Side-chain swaps in a minibinder against a Burkholderia ankyrin repeat protein

The starting design is an 88-residue helical minibinder that rests its second and third helices against an ankyrin repeat domain-containing protein from Burkholderia. All structures and binding effects described here are model predictions, and experiments might show otherwise.

Target sequence: MHDAILEDGSEIFEKVLSWYSSRGVVDDPDINGITPLSSALKFGKVERVERLIDSGANMLSVASNGVTPIKQALYCLEGEDVAISELDVLFKKGIAVSSSEIQDLVESAVFLGKKKVSKWIEDNVRLG

Starting binder sequence: QISFELLDKLRKKVKKIKDDDKKLEELYQELYPIVREINKILKEAEDSDDEEEEREYRELMSELFDVVILVLDVRRRRRRKKKKKKKQ

From the binder's second helix, Tyr28, Leu31 and Tyr32 gather around the target's Phe111, and Val35 meets its Leu112. The third helix lays Met61, Phe65, Val68, Ile69 and Leu72 across a largely hydrophobic surface that includes the target's Tyr75, Leu77 and Phe111. Salt bridges flank this patch, joining binder Arg58, Asp73, Arg76 and Arg79 to target Glu78, Lys71, Asp104 and Glu107, respectively. Each round applies one or more swaps to the best design so far, the incumbent, and is judged against it.

1. The Y32H/F65Y/I69A variant shows better predicted binding. On the third helix, Tyr65 keeps the phenylalanine's contacts with the target's Tyr75 and Leu77, leaves Leu112, and gains a hydrogen bond to the loop residue Lys114. Tyrosine plausibly suits a site where a hydrophobic patch borders a polar group. The smaller Ala69 still touches target Tyr75 but no longer Val67, and His32 takes over the contact with Phe111. The round cannot divide credit among the swaps, and all three pass into the new incumbent.

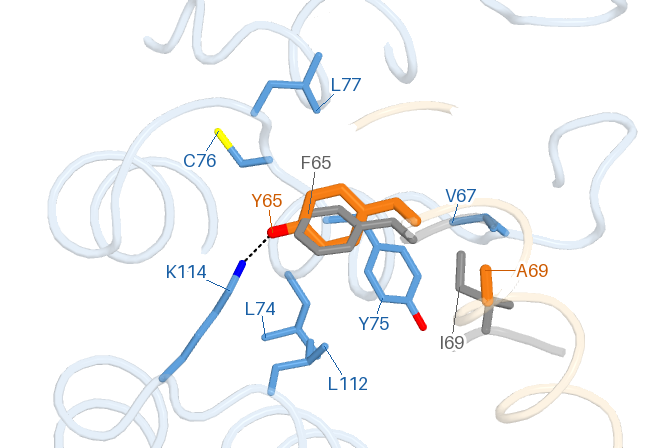
F65Y and I69A near target Tyr75, Leu77 and Lys114, with old side chains in gray, new ones in orange and target residues in blue. These views use one predicted model apiece and draw its polar contacts as dashes; the text follows the consensus of the predictions, so the two can differ.

2. L72H/R79N yields a binder predicted to grip the target less firmly than the incumbent. Both swaps lie on the third helix. His72 trades leucine's nonpolar contact with target Phe111 for a hydrogen bond to Tyr75, while the short, neutral Asn79 loses the salt bridge to Glu107. The new bond apparently does not repay these losses, although either swap could be responsible. Neither is kept.

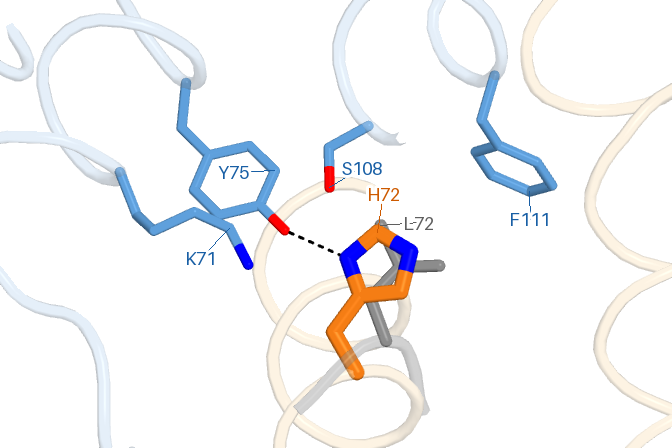
L72H among target Lys71, Tyr75, Ser108 and Phe111.

3. As a result of Y28R/H32Y/V68I, predicted affinity decreases sharply. Arg28 and the restored Tyr32 both remain against target Phe111, and Ile68 now reaches that ring, where valine only grazed Leu112. The binder's Leu31, however, loses its own contact with Phe111. Crowding around the ring is one possible explanation, and placing a charge beside it is another. The incumbent stands.

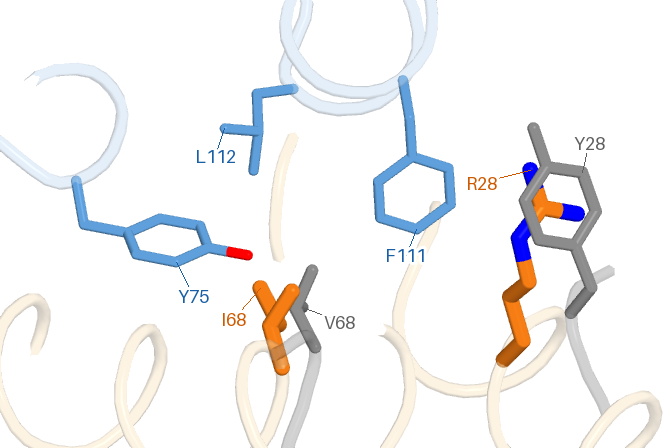
V68I and Y28R beside target Tyr75, Phe111 and Leu112.

4. In terms of predicted binding, L31I makes the binder far inferior to the incumbent. Ile31 still meets target Phe111, but binder Val35 slips off that ring and Arg58 loses its packing against the target's Phe43 and Leu77, while Tyr65 and Val68 gain contacts. These mixed shifts do not explain so large a loss. Isoleucine branches closer to the backbone than leucine and is less comfortable in a helix, so shape may matter here beyond hydrophobicity. Leu31 stays.

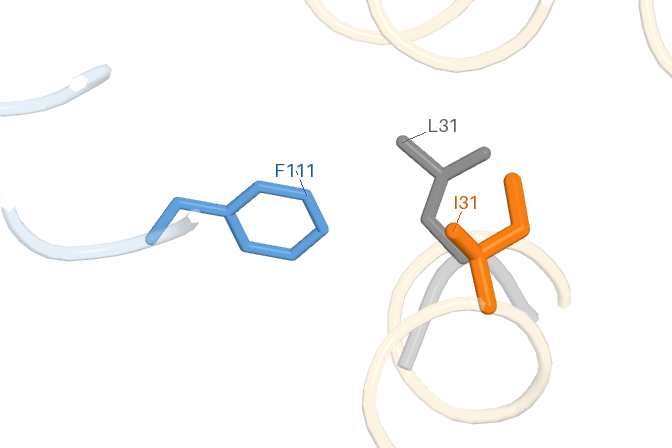
L31I next to target Phe111.

5. The Y28A/M61T variant shows roughly unchanged predicted binding. Ala28 only brushes target Phe111, against which the tyrosine lay, and Thr61 preserves methionine's contact with Leu77. Binder Ser62, Tyr65 and Val68 pick up contacts as Val35 and Arg58 shed some. Unless the two effects cancel, neither position seems to need its large side chain. With no gain, the incumbent is retained.

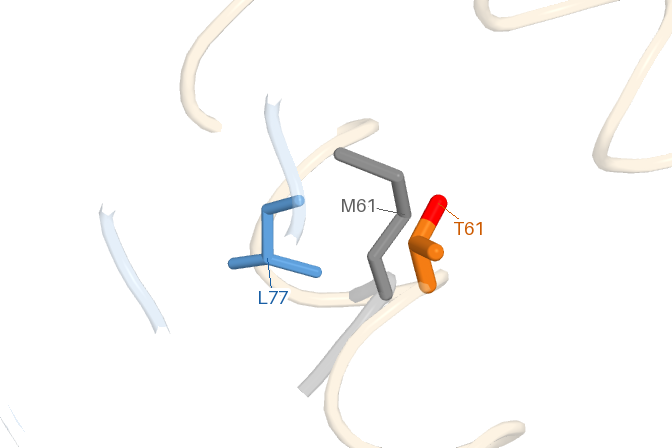
M61T next to target Leu77.

6. L31M/S62N/L70D yields a binder expected to grip the target far less firmly. The complex cannot be modelled reliably, so the new contacts are unknown. In the incumbent, Leu31 lies against target Phe111, Ser62 hydrogen-bonds to target Lys42, and Leu70 has no lasting contact with the target. Aspartate at position 70 might unsettle the binder's own helices, but the other swaps are equally open to suspicion. All are discarded.

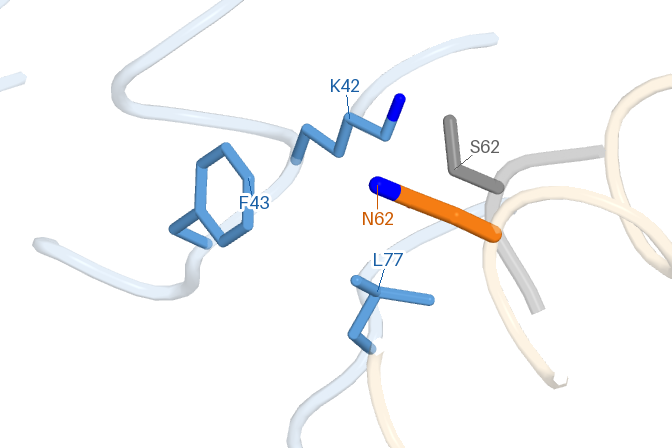
S62N near target Lys42, Phe43 and Leu77.

7. With L42F/A69V/R76M, computed affinity decreases. On the second helix, Phe42 contacts target Leu77, whereas leucine touched Glu78. Val69 stays on target Tyr75, and Met76 spreads across Asp104, Glu107 and Ser108 while removing a positive charge from beside the target's Lys71. These changes look benign, but binder Arg58 and Met61 both lose their packing on Leu77, perhaps displaced by the new ring. No swap can be singled out, and none is adopted.

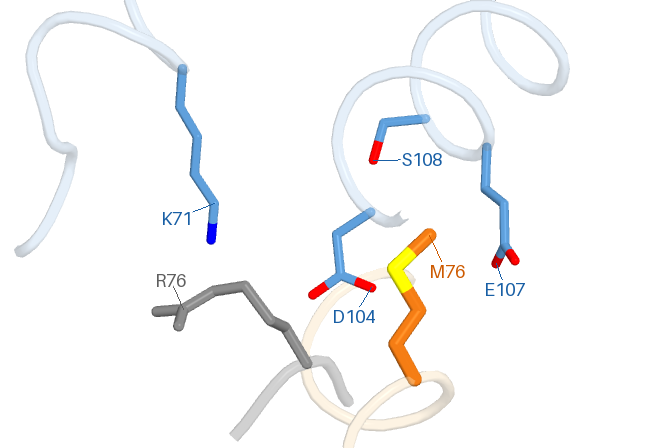
R76M among target Lys71, Asp104, Glu107 and Ser108.

8. L31I/H32Q leaves the binder far inferior to the incumbent in predicted binding. Both new side chains touch target Phe111, as their predecessors did, and binder Val35 and Arg58 lose the same contacts as in round 4. Since L31I alone produces a large drop, there is no need to blame Gln32, though it evidently offers no rescue. The pair is set aside.

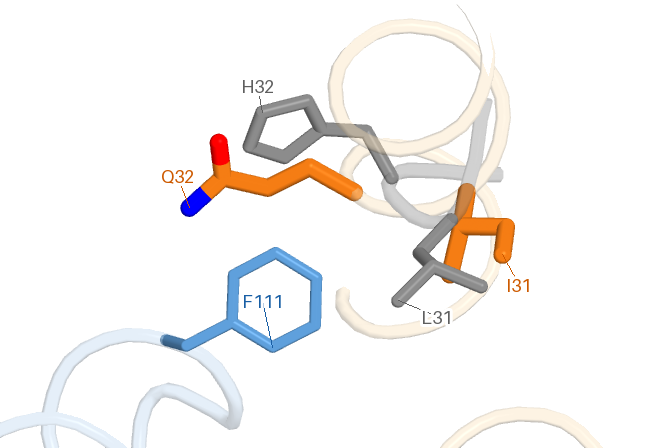
H32Q and L31I beside target Phe111.

9. The L31F/R58P/R76L variant shows much poorer predicted binding, and its placement on the target is too uncertain to interpret. The swaps remove Leu31 from target Phe111, Arg76 from Asp104, and Arg58 from a site where it rests against Phe43 and Leu77 and pairs with Glu78. Proline cannot form that salt bridge and tends to disrupt helices, which makes it a plausible contributor, but position 31 has already proved sensitive. The incumbent is unchanged.

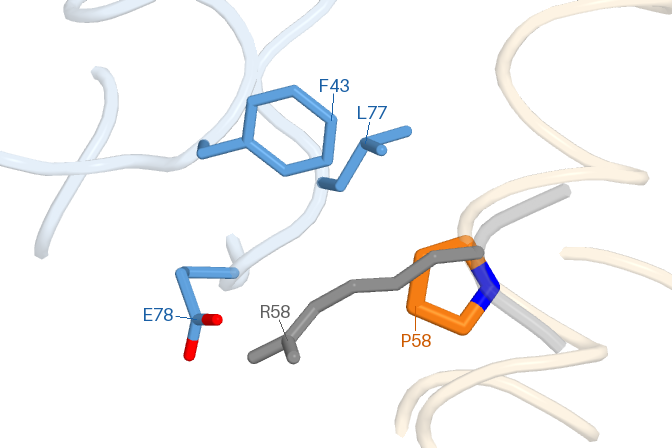
R58P near target Phe43, Leu77 and Glu78.

10. Y65F yields a binder that is modelled to grip the target less firmly. This reversal of one swap from round 1 removes only a hydroxyl group. Phe65 keeps the target's Tyr75 and Leu77 and regains Leu112, but it cannot hydrogen-bond to Lys114. Binder Ser62, Val68 and Leu72 gain packing and Arg58 loses some. The result suggests that the hydroxyl is worth more than the added nonpolar contact, and Tyr65 is retained.

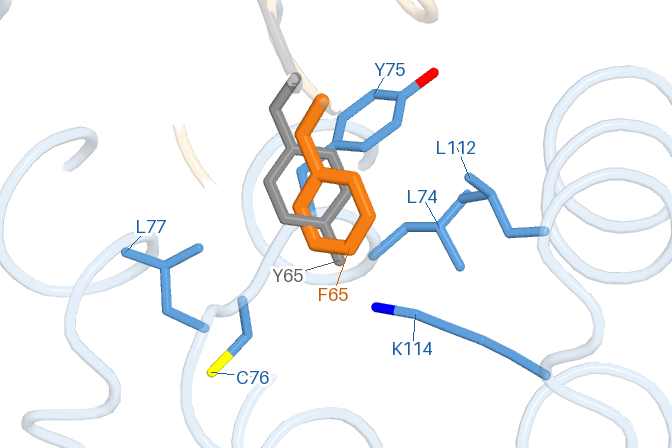
Y65F among target Tyr75, Leu77, Leu112 and Lys114.

11. As a result of Y65F/R76K, predicted affinity decreases steeply, and no dependable binding geometry emerges. The drop exceeds that of Y65F alone, implicating Lys76, at least in this combination. Like the arginine that rests on target Asp104, lysine would bring a positive charge near target Lys71, but it lacks arginine's broad, flat end. That difference may matter, though there are no contacts to confirm it. Both swaps are dropped.

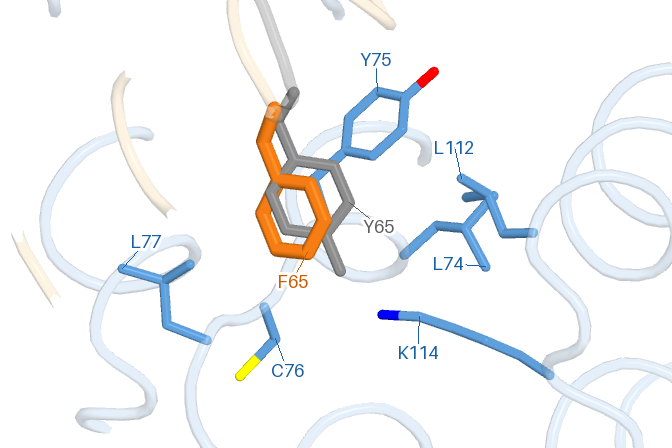
Y65F with target Tyr75, Cys76, Leu77 and Lys114.

12. For binding the target, L31Y/M61Q/R76K is predicted to make the binder far inferior to the incumbent. Again the model finds no trustworthy arrangement. Tyr31 puts a bulkier side chain where leucine met target Phe111, Gln61 puts a polar one where methionine met Leu77, and Lys76 recurs. The loss fits the earlier results at positions 31 and 76 without isolating either, and nothing is carried forward.

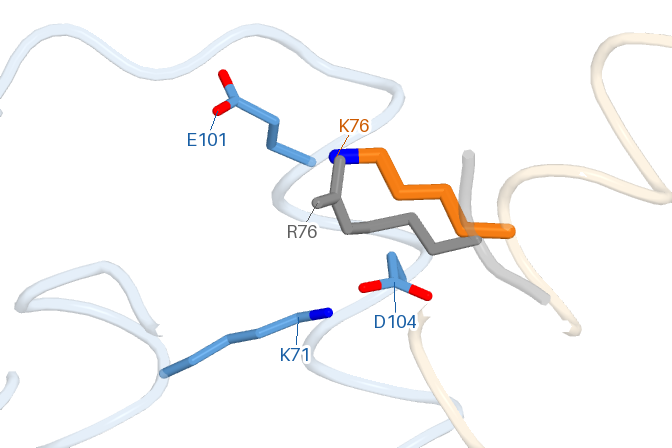
R76K near target Lys71, Glu101 and Asp104.

13. The D73E variant shows better predicted binding. In the incumbent, Asp73 on the third helix has no persistent partner on the target. Glutamate, longer by one methylene, reaches Gly66 in a target loop while keeping the negative charge. The added reach probably helps, as may glutamate's greater preference for helices. This variant becomes the incumbent.

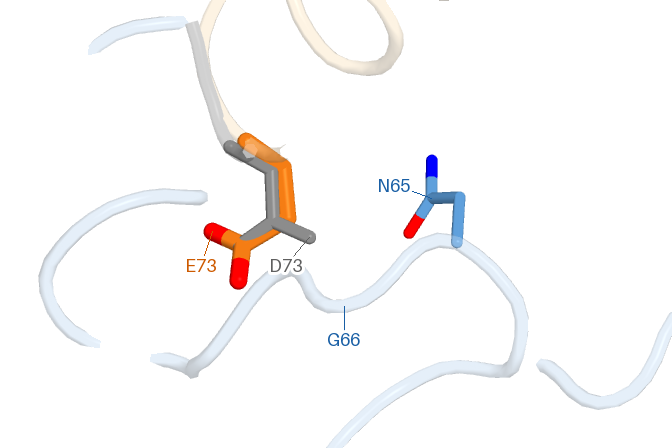
D73E beside target Asn65 and Gly66.

14. V71L/R76F yields a binder expected to grip the target more firmly. Phe76 lies against both Asp104 and Glu107 of the target, whereas arginine touched only Asp104. Binder Tyr65 adds contacts with Leu112 and Lys114, and Arg58 exchanges its salt bridge to Glu78 for a hydrogen bond to the Leu77 backbone. Like the valine before it, binder Leu71 makes no sustained target contact, so any effect it has is presumably indirect. Both swaps enter the incumbent.

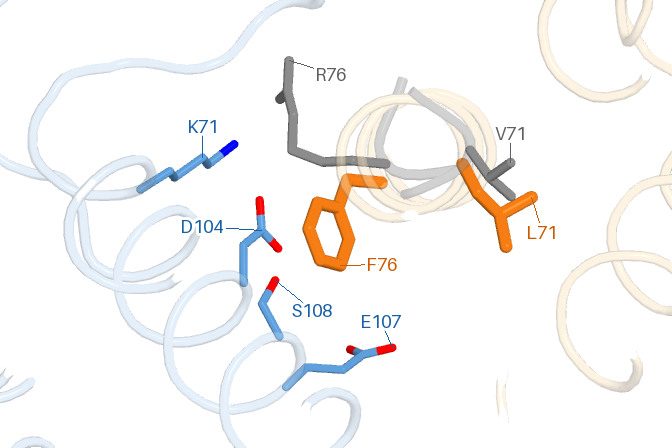
R76F and V71L with target Lys71, Asp104, Glu107 and Ser108.

15. As a result of F76R, predicted affinity decreases. Because binder Leu71 remains, this reversal isolates the benefit of Phe76. Arginine gives up the ring's contacts with target Asp104 and Glu107 and sits near the like charge of target Lys71. Binder Glu73 loses its packing on that lysine, and Arg79 loses its salt bridge to Asp104. Despite the acidic neighbours, the site seems to prefer a flat, neutral ring, so Phe76 stays.

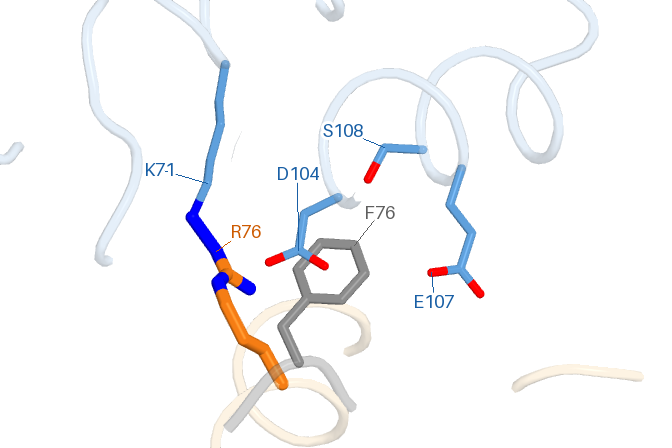
F76R among target Lys71, Asp104, Glu107 and Ser108.

16. In predicted binding, E73F makes the binder inferior to the incumbent. By this stage Glu73 lies along the target's Lys71 and forms a salt bridge with it. Phe73 reaches Gly66 but cannot replace that pairing, and binder Arg75, Arg79 and Arg80 each lose a salt bridge to target Asp104 or Glu107. Length alone thus appears insufficient at this position without the negative charge. Glu73 is kept.

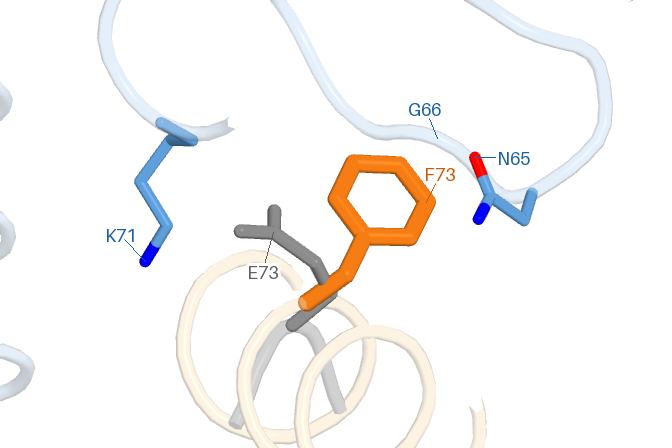
E73F beside target Asn65, Gly66 and Lys71.

17. The V35D variant shows much poorer predicted binding. Val35, on the second helix, sits snugly against target Leu112, which aspartate scarcely reaches. Binder Asn39 also loses its hydrogen bond to the Leu112 backbone, and Tyr65 its packing on Lys114. A carboxylate is costly to strip of water and has no charged partner in leucine, which probably accounts for the loss. The swap is rejected.

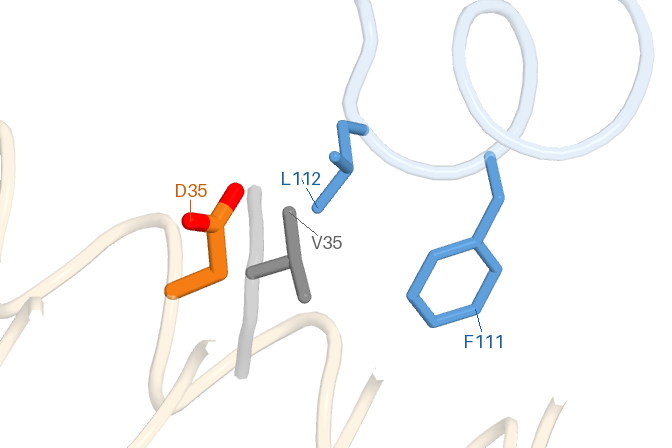
V35D beside target Phe111 and Leu112.

The best design overall is the incumbent from round 14, carrying Y32H/F65Y/I69A/V71L/D73E/R76F. It is predicted to bind far better than the starting design, and its interface is modelled with confidence.

Final binder sequence: QISFELLDKLRKKVKKIKDDDKKLEELYQELHPIVREINKILKEAEDSDDEEEEREYRELMSELYDVVALLLEVRFRRRRKKKKKKKQ

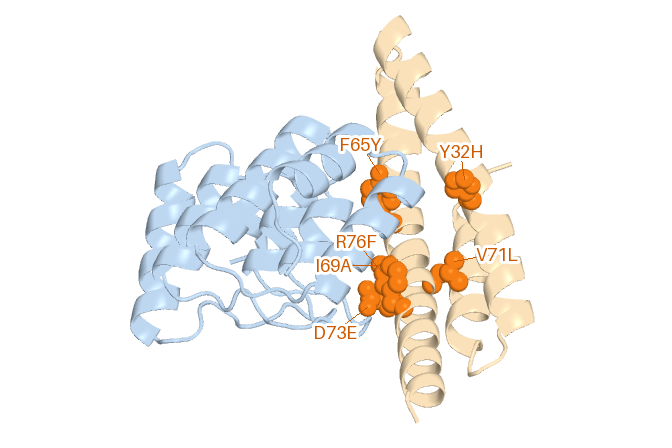
The final complex, with the target in pale blue, the binder in pale orange and side chains that differ from the start as orange spheres.

The predictions favor a binder that covers the target's Phe111, Leu112, Tyr75 and Leu77 with closely fitted, mostly nonpolar side chains. Leucine at binder position 31 and valine at 35 appear especially important, while positions 28 and 61 tolerate smaller residues in the one pairing tried. Position 65 is best served by tyrosine, whose ring covers the patch while its hydroxyl reaches target Lys114. At the charged margin, the models prefer glutamate at 73 opposite target Lys71 and phenylalanine at 76 against Asp104 and Glu107, with binder Arg75, Arg79 and Arg80 supplying the salt bridges to those acids. They argue against isoleucine at 31, aspartate at 35, phenylalanine at 65 or 73, and a positive charge at 76. Other replacements of Leu31, proline at 58, aspartate at 70, histidine at 72 and asparagine at 79 also call for caution, although they fare poorly only as parts of combined swaps and are never tested alone.